User: The target is a bacterial DUF433 domain-containing protein.

Target sequence: MANLAKRITVDLEQCGGRPCIRGMRVRVTDVLDLLAVGLTPEQVISELPYVELDDVRACIRFASQRLDHTVVTEESSGLTPNCHLVLHFG

Starting minibinder: SYARKFREYIKAAEKLVESLPEEEREQYRRVIRRLKDNAEDRSPAISYRMARLLAKFIERKLAQ

A model of the two together, with the target as the first chain:
């Protein structure tokens, strides 16, 4: 229960390499999407067999770690304001 | 089948979204779209249950 990092797995054959709960075909983003529109963790697990409250917490932790890195990099580099340059090389 | 039930609940959710305040609709549409686009990566039962959860949540929200 305390080791939330182990609750998220990358299954090369089940989720197309996307982060999922404990080798299940429940994506981290699936859980986060439901939370974002207003479902509680309890509502999420009520209909998803074998998903536990700590799995929901693990999804949140996983996203928190990744978002912190990605958002800082994009704003600091100024890549977004240079749409012309992105289109030119791409 | 779970695949048919999934489609039924997705259609229900899409219809219910149209009754939400305009500023809320797109966030629900994005979740519905992701459920539809990624349905093959999930078990049919999980996809169905997620669609049902979402549809029931929107229905309760509208009843408030």
């Amino acid at each position: 229960m305390a080791n939330l990092a182990k609750r998220i797995t990358v299954d090369l054959e089940q989720c197309g390499g996307r982060p999922c709960i404990r080798g299940m075909r429940v994506r981290v983003t699936d859980v986060l999407d439901l939370l974002a529109v207003g479902l509680t963790p309890e509502q999420v697990i009520s209909e998803l067999p074998y998903v536990e409250l700590d799995d929901v917490r693990a999804c949140i932790r996983f996203a928190s770690q990744r978002l912190d890195h990605t958002v800082v990099t994009e704003e600091s580099s100024g890549l977004t304001p240079n749409c012309h340059l992105v289109l030119h090389f791409g | 089948s779970y695949a048919r039930k999934f489609r039924e609940y997705i259609k229900a959710a899409e219809k219910l979204v149209e009754s939400l305040p305009e500023e809320e609709r797109e966030q629900y549409r994005r979740v519905i779209r992701r459920l539809k686009d990624n349905a093959e990566d999930r078990s049919p039962a999980i996809s169905y249950r997620m669609a049902r959860l979402l549809a029931k949540f929107i229905e309760r929200k509208l009843a408030q």

All structures and outcomes here are computed predictions, not measurements.

How does the binder fare with V31N/N38Y/S43Y?

Model: Binder V31 rests against target D33, N38 hydrogen-bonds to target R27, and loop residue S43 grazes target R25. The design is predicted to bind far worse than the start. It has no reliable placement on the target, so contacts cannot show which swap is responsible.

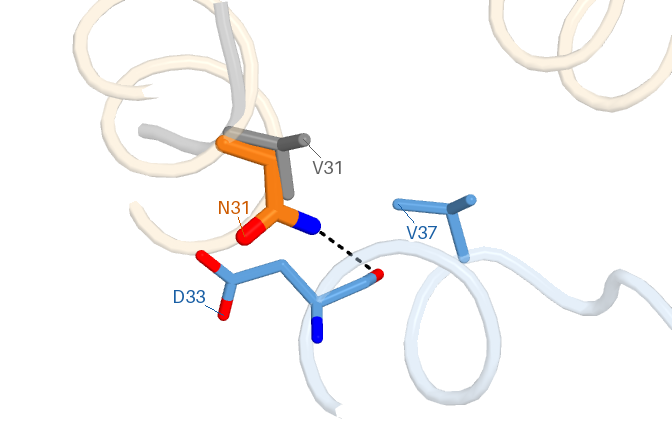
V31N near target D33 and V37, with the old side chain gray, the new one orange and target residues blue. Each close-up shows one of several predicted models, with close polar atoms joined by dashes; the discussion ignores those that don't recur across predictions.

User: What about Q27F/V31Y?

Model: In helix 2, Q27 lies against target V37 and V31 against target D33. This design ranks lower than the start. Both new rings reach target V37, but binder Y28 and R34 lose hydrogen bonds to the target, suggesting that the bulk shifts the helix.

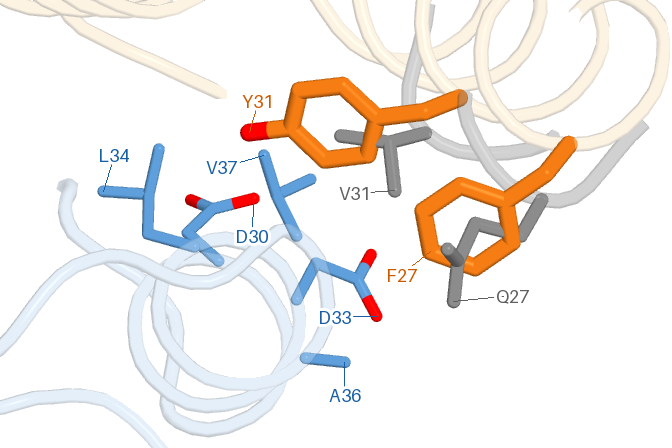
Q27F/V31Y near target D33, A36 and V37.

User: And N38Q/R42Y?

Model: N38 hydrogen-bonds to target R27, while loop residue R42 forms a salt bridge with target D30. The pair is predicted to impair binding. Both new residues hydrogen-bond to target R27, which may not make up for the lost bridge.

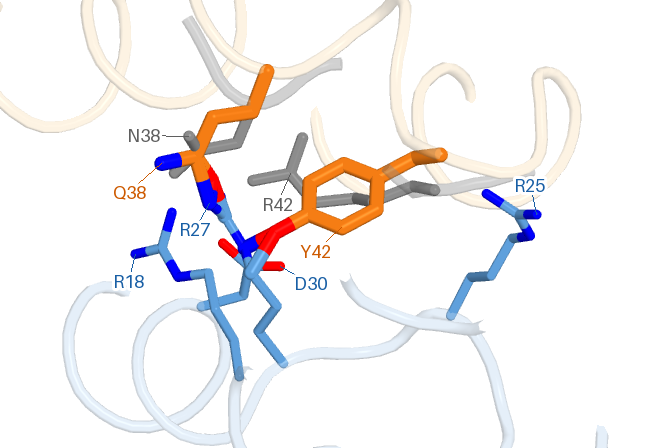
N38Q/R42Y near target R25, R27 and D30.

User: What does R42W/M50I/L53N do?

Model: R42 pairs with target D30. In helix 3, M50 touches target V26, D30 and L48, and L53 meets target L39, Q43, V44 and E47. The design ranks far below the start and finds no dependable pose. A branched isoleucine and a polar asparagine may fit this largely hydrophobic patch poorly.

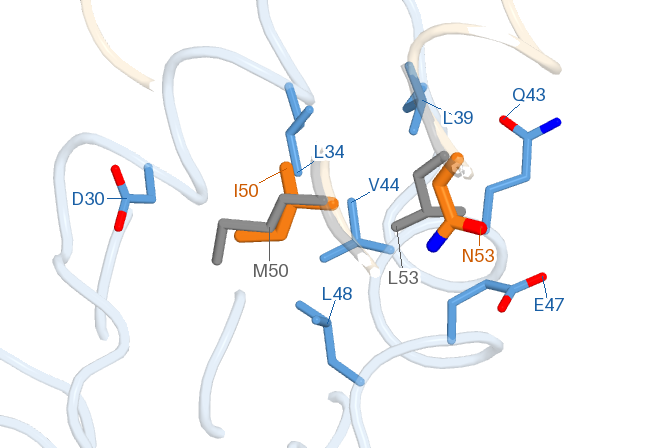
M50I/L53N laid onto the earlier pose, near target L34, L39 and L48.

User: How about R42W/R52P?

Model: R42 makes a salt bridge to target D30, and R52 one to target E47. Predicted binding is worse. W42 spreads over target C15, C20, R25 and R27, but both bridges vanish, as does one from binder D41 to target R27. Proline may also distort helix 3.

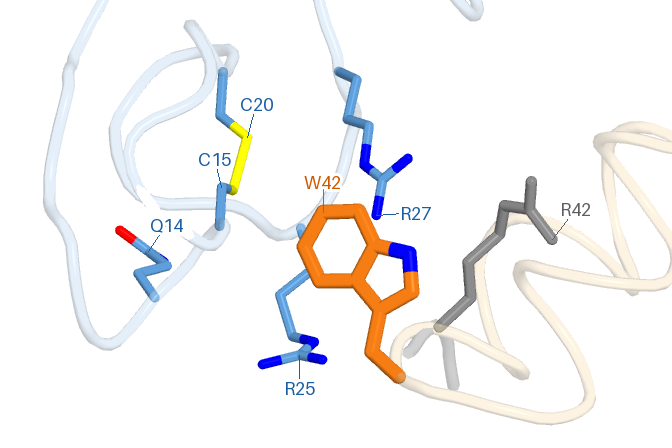
R42W near target C15, C20, R25 and R27, with the old binder laid onto the new pose.

User: What happens with Y28F/R42S/L53A?

Model: Y28 in helix 2 hydrogen-bonds to the backbone of target V37, R42 pairs with target D30, and L53 covers target L39, Q43, V44 and E47. These swaps are predicted to improve binding, making this the best design so far.

F28 stays against target V37, S42 hydrogen-bonds to target R27, and A53 touches target E47. Smaller side chains may let the binder settle closer, and serine removes a positive charge near the target's arginines. No swap can be credited alone.

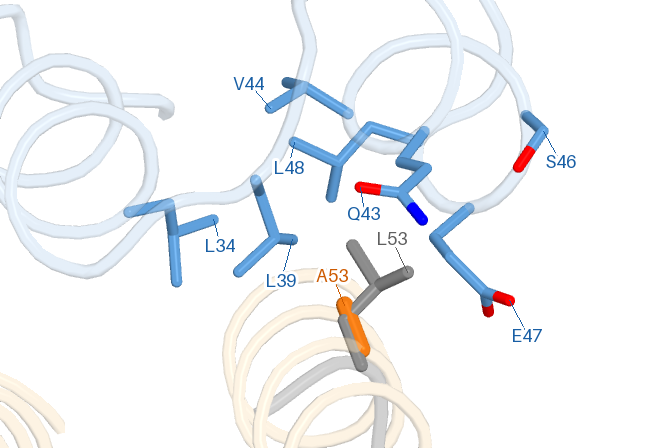
L53A near target L39, Q43, V44 and E47.

User: Building on that, what about F28Y/K56L?

Model: F28 touches target V37, and K56 in helix 3 forms a salt bridge with target E47. The result ranks lower than the best design so far. Y28 does not regain its hydrogen bond, and L56 only skims target E47. Losing the charge pair is a plausible cause.

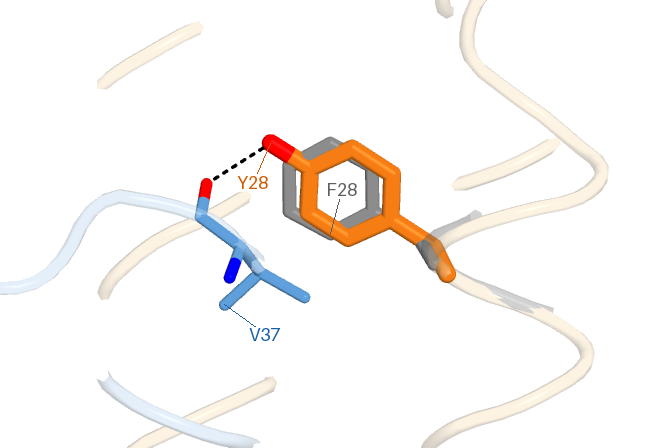
F28Y beside target V37.

User: And V31K/S42E/F57L?

Model: V31 touches target D33, S42 bonds to target R27, and F57 in helix 3 covers target V37, G38 and L39. The design is predicted to bind much worse. Its pose is too uncertain for contacts to explain why.

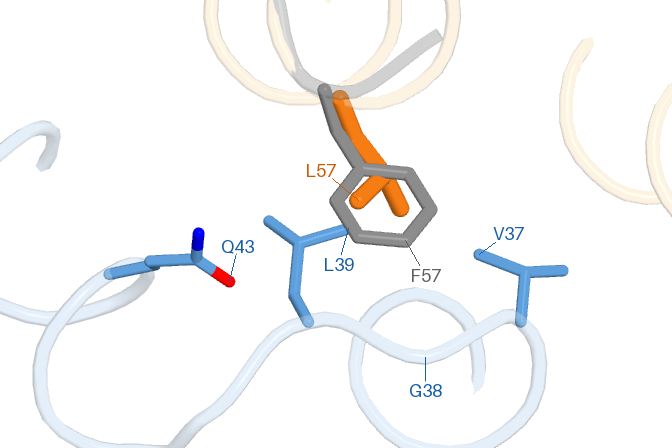
F57L laid onto the earlier pose, near target V37, G38 and L39.

User: How does L54P/K56Y fare?

Model: L54 leans on target L34, and K56 pairs with target E47. This one ranks far lower. Both replacements make only faint contact, so a hydrophobic contact fades along with the salt bridge. Proline, lacking a backbone NH, probably disrupts helix 3 too.

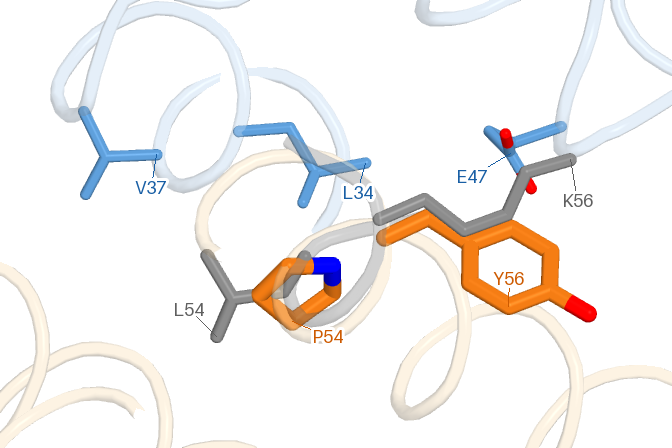
L54P/K56Y near target L34, V37 and E47.

User: What about V31H/F57W?

Model: V31 sits against target D33, and F57 over target V37 to L39. The swaps are predicted to impair binding severely. Yet H31 adds contact with target V37, and W57 hydrogen-bonds to that residue's backbone. The contacts do not explain the drop, though larger rings may crowd the site.

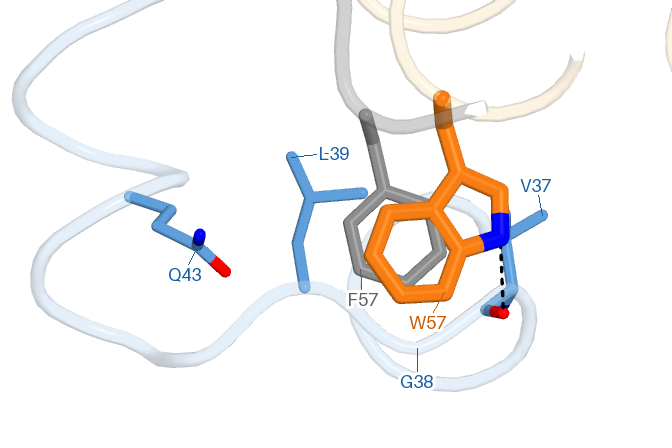
F57W near target V37, G38 and L39.

User: What comes of R34T/S43Y/M50R?

Model: R34 in helix 2 makes a salt bridge to target D33 and a hydrogen bond to target T29. S43 brushes target R25, and M50 nestles among target V26, D30 and L48. Predicted binding is far worse, and no trustworthy pose emerges. Removing a bridge while pushing a charge toward hydrophobic residues could account for it.

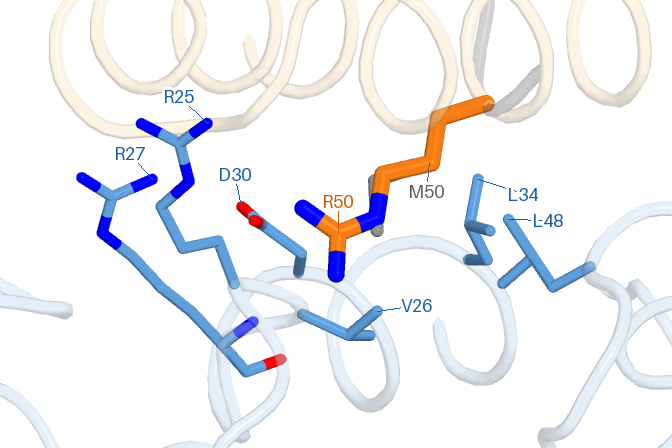
M50R laid onto the earlier pose, near target V26, D30, L34 and L48.

User: And S43E/R52D/R60N?

Model: S43 grazes target R25, R52 pairs with target E47, and R60 in helix 3 hardly reaches target Q43. The design ranks about the same and is not kept. E43 gains a salt bridge and a backbone hydrogen bond with target R25, while D52 puts a like charge near target E47. Gain and cost may cancel.

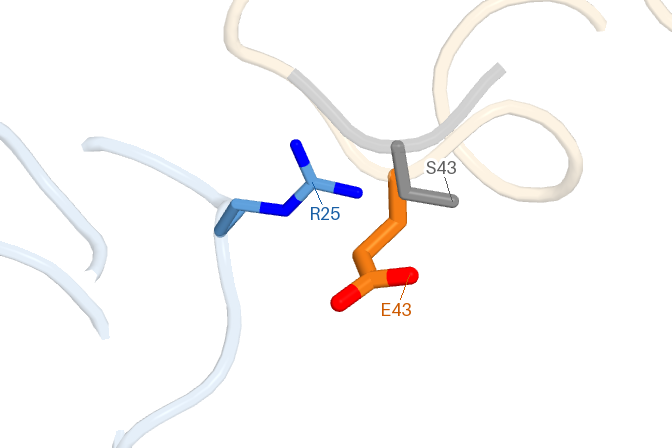
S43E beside target R25.

User: What does K56R/F57Q do?

Model: K56 pairs with target E47, and F57 lies across target V37, G38 and L39. The design is predicted to bind better and becomes the best design so far.

R56 keeps the salt bridge. Q57 retains the ring's contacts and adds a hydrogen bond to the backbone of target V37, while binder A53 now reaches target L34. A slender amide may suit the exposed backbone where this target helix ends, although the two swaps are not separated.

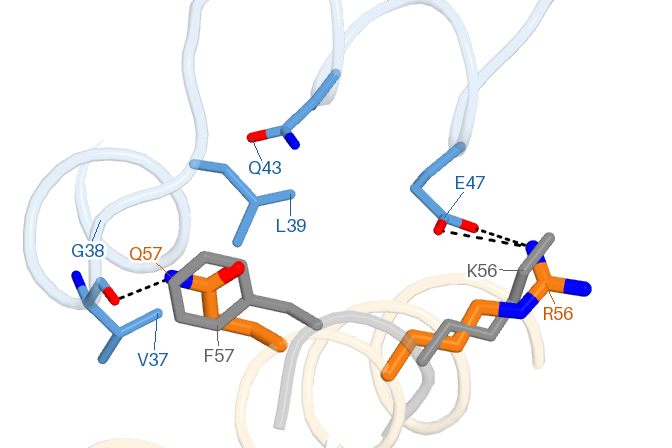
K56R/F57Q near target V37, G38, L39 and E47.

User: From there, how about D41L/A45E?

Model: D41, ending helix 2, has marginal contact with target R25 and R27, as A45 in helix 3 does with target Y50. Predicted binding is essentially unchanged, so neither swap is carried forward. L41 makes a backbone hydrogen bond to target R25, and E45 bonds to target Y50. These bonds may be too peripheral to matter.

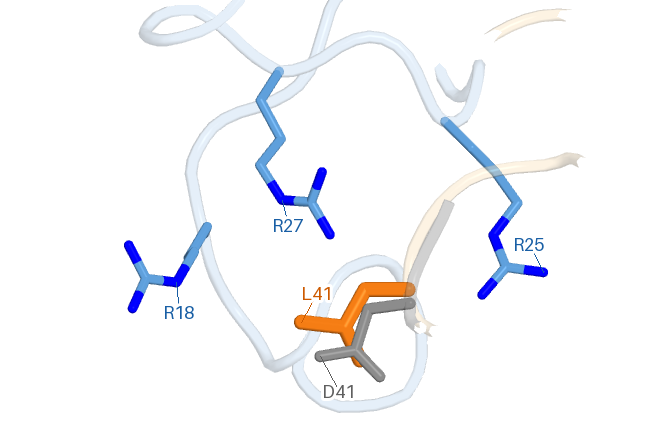
D41L near target R18, R25 and R27.

User: And A45W/A53V?

Model: A45 just reaches target Y50, and A53 fits against target L34 and E47. This design ranks lower. W45 contacts target P49 and Y50, and V53 adds target L39, but binder R52 loses its bridge to target E47. The extra bulk may displace helix 3.

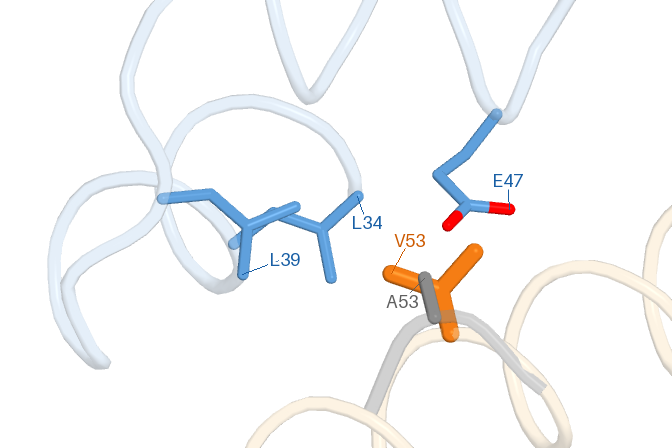
A53V near target L34, L39 and E47.

User: What happens with R52M/R56A?

Model: Both arginines form salt bridges with target E47. Replacing them is predicted to impair binding. Neither new residue keeps a lasting contact with the target. Since the design with R52D holds its rank with K56 present, keeping at least one positive partner for E47 may be what matters.

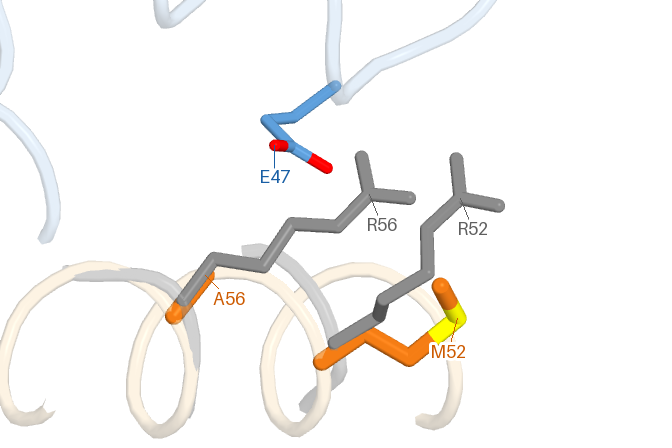
R52M/R56A beside target E47.

User: How does Q27Y/S43D/K61G compare?

Model: Q27 hydrogen-bonds to the backbone of target A36 and touches target V37. S43 skims target R25, and K61 in helix 3 skims target V37. The design ranks much lower. Y27 bonds to target D33 instead, D43 gains nothing, and G61 falls out of contact. The lost backbone bond and a helix loosened by glycine may both contribute.

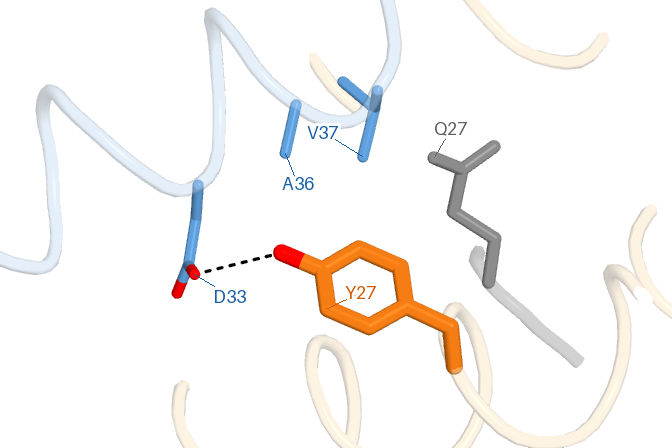
Q27Y near target D33, A36 and V37.

User: What about S42L/Q57N/R60Y?

Model: S42 hydrogen-bonds to target R27 and Q57 to the backbone of target V37, while R60 brushes target L39 and Q43. This design is predicted to bind far worse. L42 meets target V26, N57 touches only target L39, and Y60 finds no stable partner. The two lost hydrogen bonds are a likely cause, with asparagine seemingly too short to stand in for glutamine.

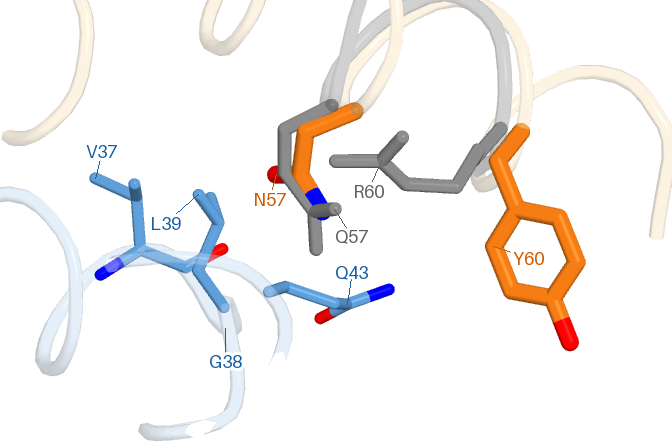
Q57N/R60Y near target V37, L39 and Q43.

User: And R49I/R60Q/K61Y?

Model: In helix 3, R49 rests on target P49, R60 grazes target L39 and Q43, and K61 grazes target V37. The design ranks far lower. I49 shifts to target L48, Q60 stays marginal, and Y61 makes no lasting contact. These small changes hardly explain the drop, though removing three positive charges may weaken attraction to the target's acidic residues.

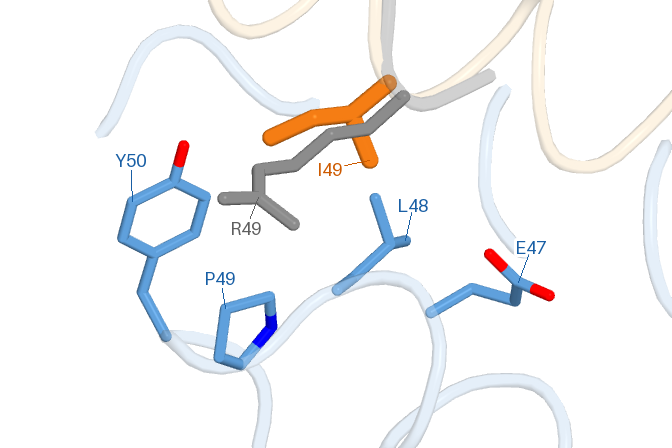
R49I near target E47, L48 and P49.

User: Which design is best overall?

Model: The one carrying Y28F/R42S/L53A/K56R/F57Q. It is predicted to bind far better than the start, with a confidently modelled interface.

Final sequence: SYARKFREYIKAAEKLVESLPEEEREQFRRVIRRLKDNAEDSSPAISYRMARALARQIERKLAQ

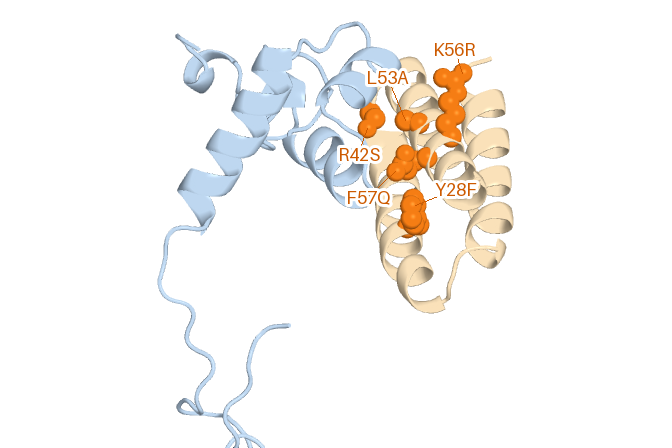
The final complex, with the target pale blue, the binder pale orange and side chains that differ from the start as orange spheres.

User: What does this target want from a binder?

Model: The predictions favor positive side chains facing its acidic residues: binder R34 at target D33, and R52 and R56 at target E47. They favor hydrophobic contact from binder F28 and L54 at target V37, I46 at target V26, and M50 and a small A53 at target L34. Neutral polar residues supply the hydrogen bonds, with binder Q27 and Q57 reaching the backbone of target A36 and V37, and N38 and S42 meeting target R18 and R27.

They disfavor larger or polar replacements for binder V31, proline in helix 3, replacing M50, shortening Q57 and stripping positive charge from helix 3. Added aromatic bulk often brings new contacts yet ranks lower. Because every design combines swaps, these preferences for individual positions remain inferences.